The binder covers a sheet-like surface of beta strands on a CsgH-like domain-containing protein from Devosiaceae, where valines and histidines lie among acidic side chains and arginines. The binder is a nanobody, and both chains are numbered sequentially rather than by an antibody scheme. All structures and outcomes here come from a model's predictions, not from measurement.

Target: MNCDIVKVETPSSIELVGKVSSSEPAEGSYHFVIEKQGPSGRSDITQSGDFLIGAGDGEEEVGRVTLDMDPSAFYVAHLVIEWNGGEIDCRYDSRN

Starting nanobody: EVQLVESGGGLVQAGGSLRLSCVASGITLDGLLLAWYRQPPGNERDWVATIIGSIEIYADSVKGRFTVSRDNAKNTLYLQMNSLEPEDTATYYCWDSFSNIWGQGTLVTVSS

Folding the sequences together gives this model.
Amino acid sequence: MNCDIVKVETPSSIELVGKVSSSEPAEGSYHFVIEKQGPSGRSDITQSGDFLIGAGDGEEEVGRVTLDMDPSAFYVAHLVIEWNGGEIDCRYDSRN
Amino acid sequence: EVQLVESGGGLVQAGGSLRLSCVASGITLDGLLLAWYRQPPGNERDWVATIIGSIEIYADSVKGRFTVSRDNAKNTLYLQMNSLEPEDTATYYCWDSFSNIWGQGTLVTVSS
């Protein structure tokens, strides 16, 4: 079980997309928490739900957050994945 | 300089309780995404709990037994641990979303 957080940019927006992958079929739940910090203040967003991965080589998208582009802001995100076999987390920091 | 200092660990018997503290200096914790992690002896660091605003999220292994909280006036993050089990034995670390640093950790040992 692995997770990742990826950024997708356009001139007007940033999307943070949570992903989960497994070499074996699995199902579980996710929590995706994002914080934007910048001159205009701080914003916190959460998403949660369930996921199902079938056999194969694919990643499943879990959680997707769209934010306005702000060149002076930075973003931190925390994706937590839980299933019958345990829990994992991954983190994203736009400054790294 | 930003620092996070964990404290409150110790030796406790199974079924007991401890409250961990994480005191921050050089940064204000209010409004940050804050988390507790633990590293059992000889194992990787595992996520335990997260707090942001009024939202609290817990690992299934600790749900119902642990409570994360924050005291903004003391710039301190807490982890209240109840009904401790030997499997909770670990070094506990706090983390914050702004500085993305780790403290030194505080050791919790739960004896059967």

At the start, the nanobody's L33, Y37, W47 and T50 gather around target H78. Its CDR2 loop reaches target H31, V33, E35, D44 and T46, while CDR3 meets target Q37, F74, V76, R91 and R95. Every change is made in the nanobody, and each variant is compared with the working design, the best one so far.

## Variant 1: I57L, S97I

I57 in CDR2 rests against target H31, and S97 in CDR3 against target V76. Changing them to leucine and isoleucine is predicted to be very harmful. The model cannot place the nanobody with confidence, so contacts offer no explanation, and either change could be responsible.

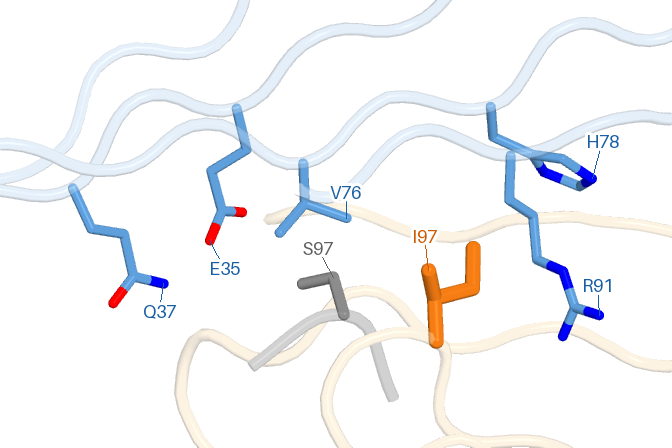
S97I near target V76 and H78, with the old side chain in gray, the new one in orange and target residues in blue. Only one of the repeated predictions is pictured each time, with dashes for its possible hydrogen bonds; the description keeps to bonds found in a majority of the models.

## Variant 2: L32M, I57P, S97M

The same two positions change alongside L32 in CDR1, which only grazes target E35, Q37 and R42. This variant scores below the working design, and its placement is uncertain. Proline may strain the CDR2 backbone, or methionine may crowd position 97.

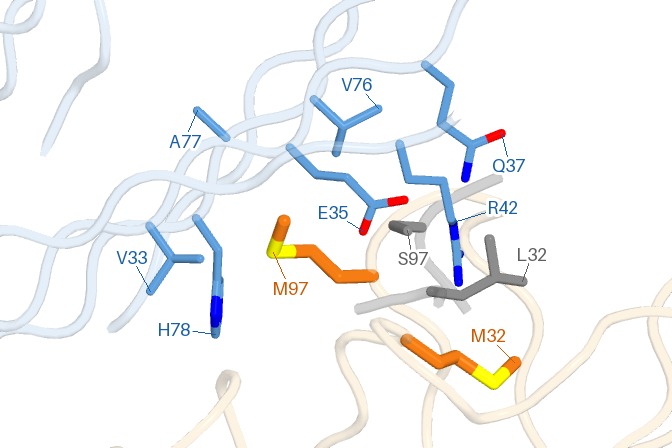
S97M and L32M with target E35, R42, V76 and H78.

## Variant 3: L32Y, T50V

Tyrosine replaces the lightly engaged L32, and valine replaces T50 in CDR2, which leans on target H78 and hydrogen-bonds to it. By the model, the variant is far less likely to bind, and no reliable complex emerges. Valine has threonine's shape without its hydroxyl, so losing that bond is a plausible cause, though the bulky tyrosine may contribute.

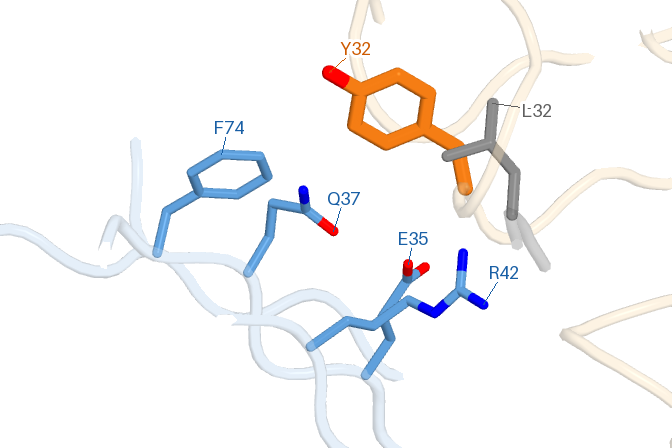
L32Y beside target E35, Q37, R42 and F74.

## Variant 4: I57T, S97D, F98Y

Besides I57 at target H31 and S97 at target V76, this variant alters F98, which lies against target Q37 and F74 and bonds through its backbone to target R95. The set is predicted to be strongly deleterious, leaving the binding position unresolved. Each change adds polarity, and an aspartate beside a valine could be especially costly to strip of water.

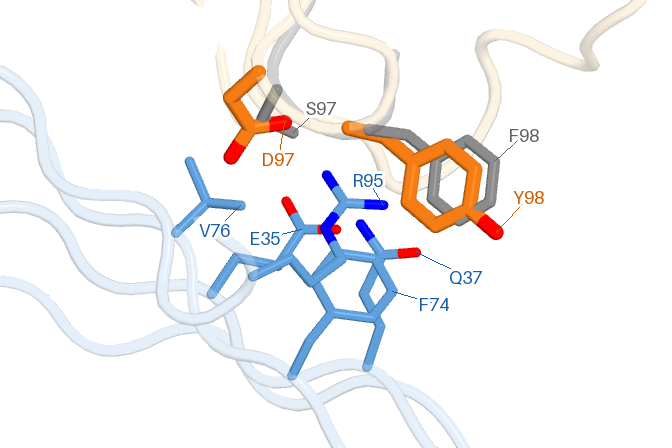
S97D and F98Y, overlaid on the earlier design's pose, with target Q37, F74, V76 and R95.

## Variant 5: S97E, F98Q, N100Y

All three changes fall in CDR3: S97 touches target V76, F98 covers target Q37 and F74, and N100 brushes target R91, D93 and N96. Together they are predicted to diminish binding.

The nanobody docks differently. E97 forms a salt bridge with target R91 and a hydrogen bond to target H78, but nears the like-charged target D89. Q98 and Y100 make only glancing contact. The new polar bonds apparently do not repay the loss of the original fit.

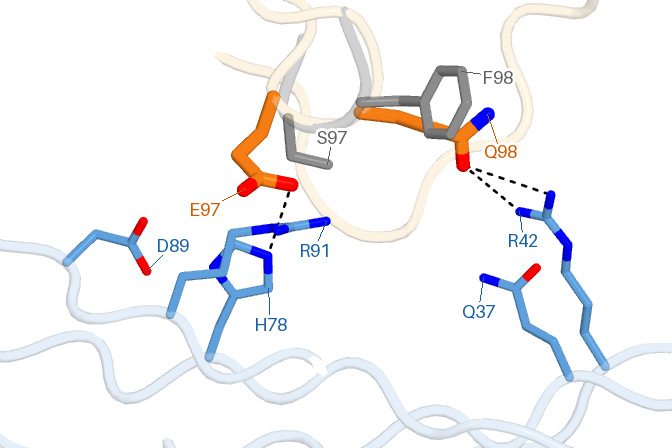
S97E and F98Q, with the old binder overlaid on the new pose, near target R42, H78, D89 and R91.

## Variant 6: G31P, Y58F

G31 in CDR1 skims target E35, R42 and D44, and Y58 in CDR2 skims target E82. The pair scores below the working design. P31 now presses against target R42, while F58 stays peripheral. The contacts do not explain the decline, though proline may restrict the loop unfavorably.

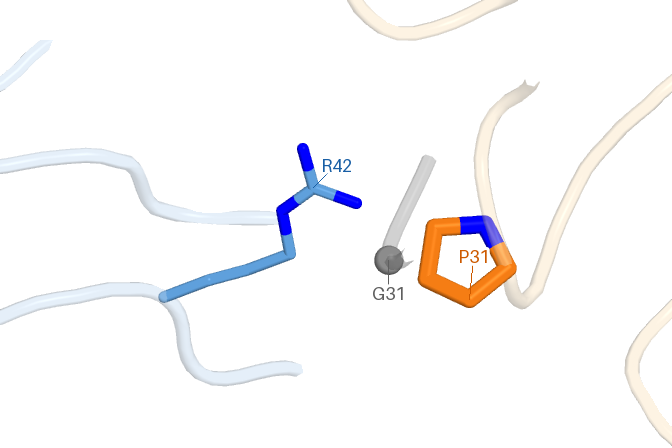
G31P next to target R42.

## Variant 7: G31N, T50L, A59R

Here the changes affect the lightly touching G31, the hydrogen-bonding T50 at target H78, and A59 in CDR2, which sits against target E87. The predicted effect is severely harmful, with no dependable docking. Arginine might seem suited to the nearby target glutamates, but any benefit could be masked by its bulk or by the removal, again, of the T50 hydroxyl.

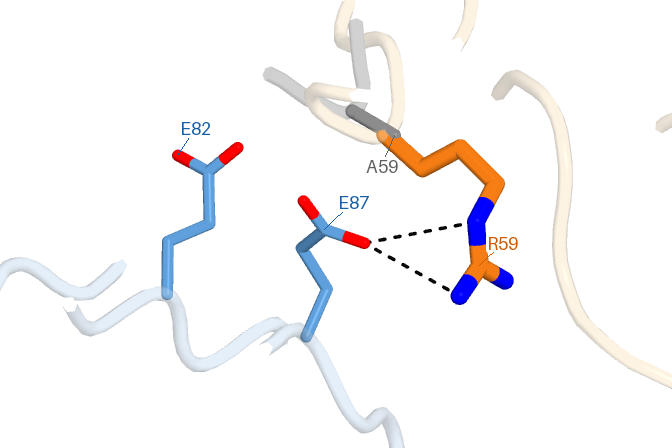
A59R near target E82 and E87.

## Variant 8: L32A, I57F

L32, at the edge of the interface, shrinks to alanine, while I57 at target H31 grows to phenylalanine. The variant scores far below the working design, and the model finds no convincing arrangement. Leucine, proline, threonine and phenylalanine at 57 have all accompanied this result, suggesting that isoleucine's particular shape matters, although none is tested alone.

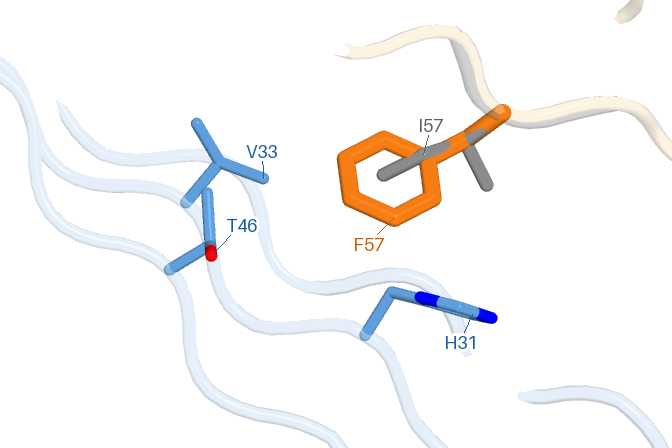
I57F, overlaid on the earlier design's pose, with target H31, V33 and T46.

## Variant 9: A35V, I55V, F98S

A35 in CDR1 scarcely reaches target H78, I55 in CDR2 rests on target T46, and F98 lies against target Q37 and F74. The combination is predicted to boost binding and becomes the working design.

V35 now sits against target H78, while V55 draws back from target T46. S98 gives up the ring's contacts but keeps the backbone bond to target R95. The nanobody's S97 also bonds to that arginine, and its W47 gains contact with target E82. Filling space beside H78 is a plausible source of the gain, but the three changes cannot be separated.

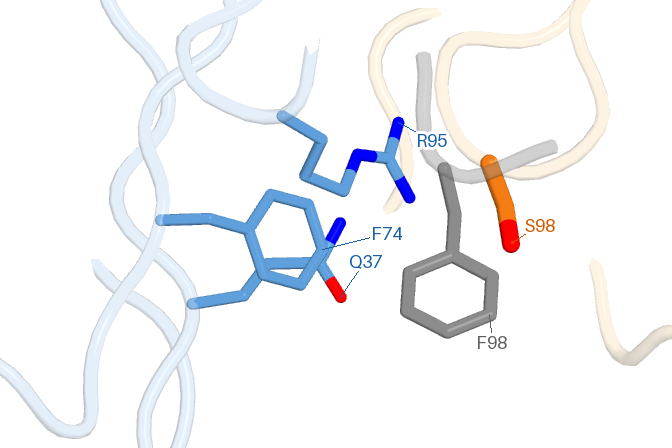
F98S with target Q37, F74 and R95.

## Variant 10: I52L, S98I

I52 in CDR2 contacts target V33, E35 and D44, and S98 holds target R95 through its backbone. These changes are predicted to be beneficial, and both are carried forward.

L52 has the same neighbors as before. I98 keeps the backbone bond and restores contact with target F74, while the nanobody's L33 shifts from target V33 toward E35. Covering the phenylalanine with a nonpolar side chain may help, as may leucine's different branching.

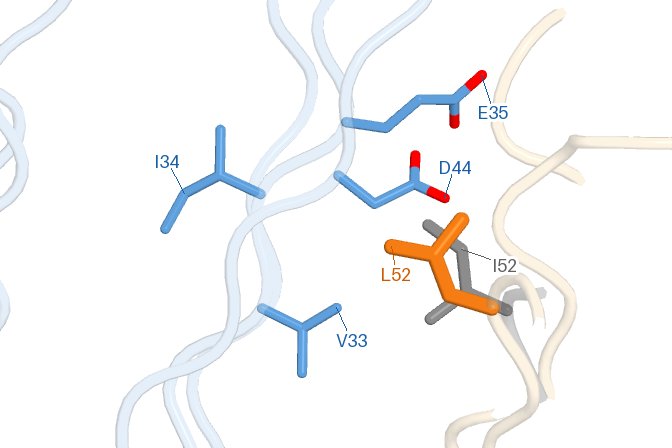
I52L among target V33, I34, E35 and D44.

## Variant 11: G31L, L33V

G31 lightly touches target E35, Q37 and R42. Its CDR1 neighbor L33 lies against target E35 and bonds to it through the backbone. By the model, this variant is much less likely to bind, and it has no well-defined placement. Valine may be too short to reach the sheet as L33 does, or leucine too bulky for position 31.

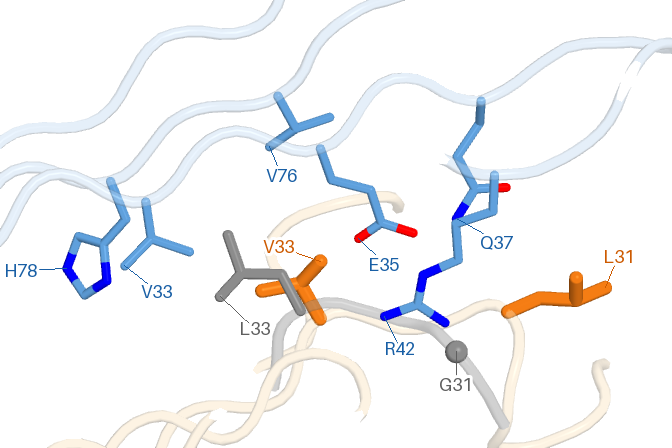
L33V and G31L facing target V33, E35, R42 and H78.

## Variant 12: G31S, L32R

G31 and L32 both hover near target E35 and Q37, with G31 also near target R42. The pair is predicted to be helpful and joins the working design.

S31 makes a backbone hydrogen bond to target R42, while R32 stays marginal, forming no salt bridge. The nanobody's L33 trades side-chain contact with target E35 for V33 and A77, and its I98 reaches target Q37, although S97 loses bonds to target E35 and R95. The benefit may come from a better-seated CDR1 loop more than from the added charge.

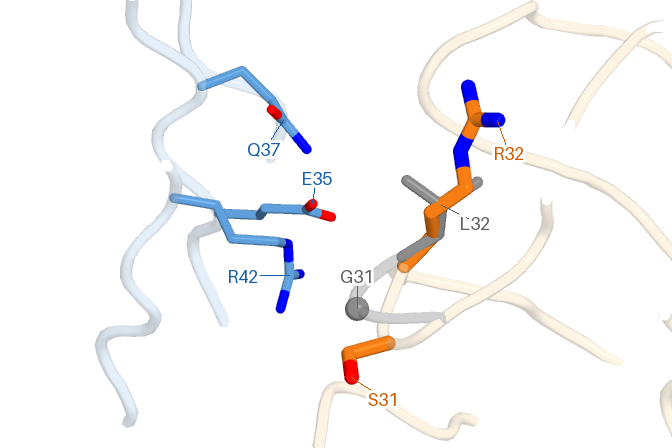
G31S and L32R beside target E35, Q37 and R42.

## Variant 13: L34M, L52I, I98F

L34 in CDR1 has no lasting target contact. L52, at target V33, E35 and D44, and I98, at target Q37, F74 and R95, return to their starting identities. The variant scores far below the working design.

I52 and F98 keep the same partners and M34 stays off the target, yet the nanobody's L33 loses target A77 and its W47 loses target H78. Altered packing within the nanobody, or the two reversions, may disturb the center from a distance.

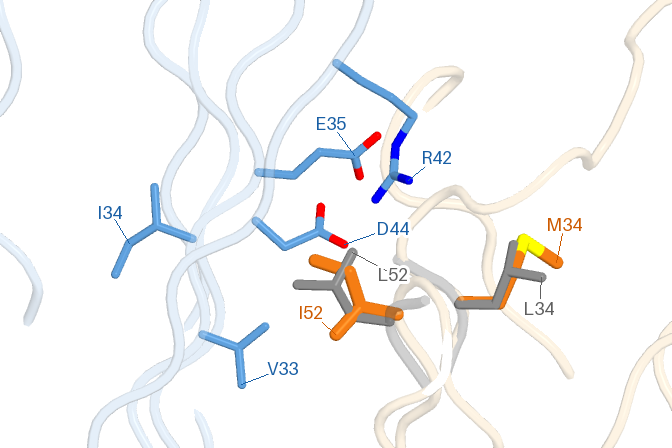
L52I and L34M with target V33, E35, R42 and D44.

## Variant 14: V55D, S97V

V55 just reaches target T46, and S97 sits against target V76. Replacing them is predicted to diminish binding sharply.

D55 hydrogen-bonds to target T46, and V97 adds contact and a backbone bond with target R91. However, the nanobody's Y37 swaps its bond to target R91 for one to H78, its L33 leaves target A77 and H78, and its D46 approaches the like-charged target E87. The local gains seem to cost the central fit.

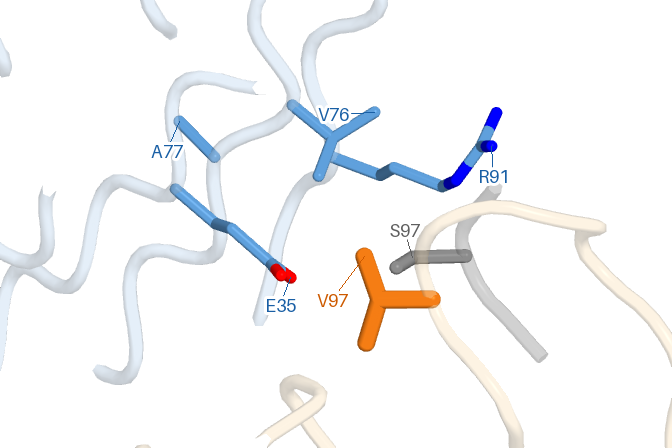
S97V near target E35, V76, A77 and R91.

## Variant 15: S97V, S99N

Valine again replaces S97 at target V76, now with a change at S99, which has no stable target partner. This pair is predicted to be deleterious. V97 engages target R91, which N99 only brushes. The nanobody's L33, Y37 and D46 shift as in the previous variant, pointing to the shared valine as the likely cause.

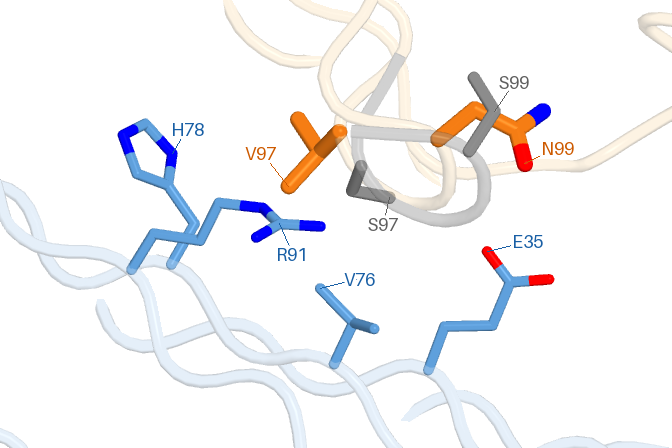
S97V and S99N with target V76, H78 and R91.

## Variant 16: R32N, L52G, I98L

R32 grazes target E35 and R42, L52 covers target V33, E35 and D44, and I98 meets target Q37, F74 and R95. The three changes are predicted to be highly harmful.

N32 and the nanobody's D30 form polar links to target R42, and its G53 bonds to target D44. But G52 leaves leucine's patch largely bare, L98 loses target Q37, S31 loses its bond to target R42, and L33 leaves target H78. Exposed polar bonds probably compensate poorly for lost packing.

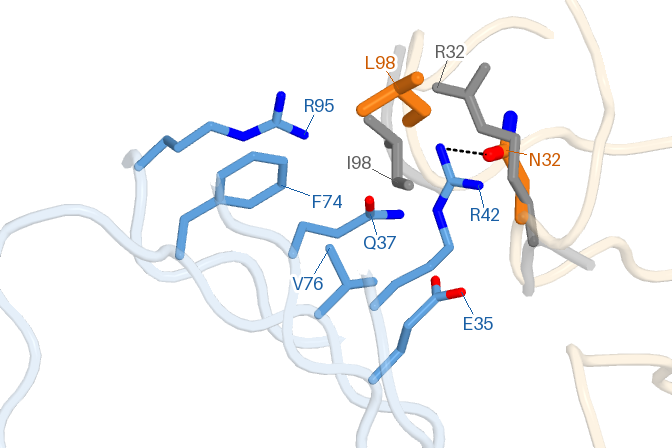
I98L and R32N with target Q37, R42, F74 and R95.

## Variant 17: L29I, S97V

L29 in CDR1 makes no steady contact with the target, while S97 touches target V76. The variant scores below the working design. I29 remains uninvolved, and V97 contacts target V76 and R91. Once more L33 loses target A77 and H78, and Y37 loses target R91. Seeing this with three different companion changes strengthens the case against valine.

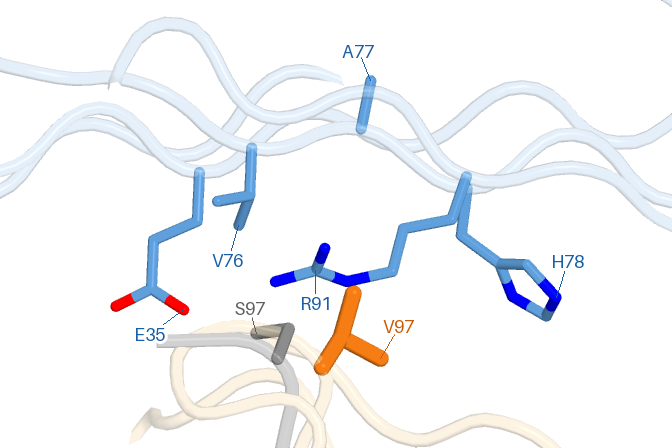
S97V among target V76, A77, H78 and R91.

## Variant 18: S97L, I98Y

Both S97, at target V76, and I98, at target Q37, F74 and R95, become larger. By the model, binding is far less likely.

L97 spreads across target V76, A77, H78 and R91, and Y98 extends to target V76. Meanwhile the nanobody's L33 loses target A77, Y37 loses target R91, and W47 loses target D89. A bulkier CDR3 may prop the rest of the nanobody away from the sheet.

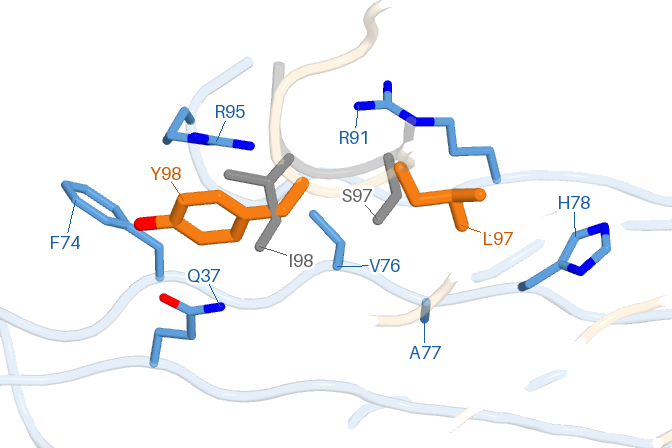
I98Y and S97L against target F74, V76, H78, R91 and R95.

## The resulting design

Variant 12 is the best overall. It carries G31S, L32R, A35V, I52L, I55V and F98I, scores far above the start, and has a confidently predicted interface.

Final nanobody: EVQLVESGGGLVQAGGSLRLSCVASGITLDSRLLVWYRQPPGNERDWVATILGSVEIYADSVKGRFTVSRDNAKNTLYLQMNSLEPEDTATYYCWDSISNIWGQGTLVTVSS

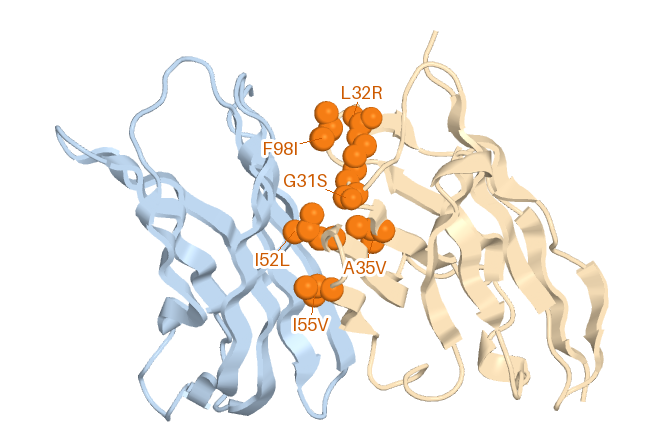
The whole final complex, with the target in pale blue, the binder in pale orange and side chains that differ from the start as orange spheres.

## What the target asks of a binder

Because the changes come in groups, preferences at single positions remain inferences. The predictions favor a snug, mostly nonpolar cover over target H78 and the nearby valines, supplied by the nanobody's L33, V35 and W47, with the T50 hydroxyl bonding to H78. The nanobody's Y37 hydrogen-bonds to target D89 and R91, and its W95 and W102 lie against that arginine.

Around this center, the predictions favor medium-sized aliphatic side chains: leucine at 52 over target V33, E35 and D44, isoleucine at 57 against target H31, and isoleucine at 98 against target Q37 and F74. Backbone bonds from the nanobody's S31, L33, D60 and I98 secure target R42, E35, E82 and R95, respectively. Position 97 appears to need a small residue, since every variant replacing its serine scores lower.

The predictions argue against enlarging position 97, shortening L33 or L52, replacing I57, or removing the T50 hydroxyl. They also disfavor new salt bridges and peripheral contacts that come at the expense of the fit around target H78 and R91.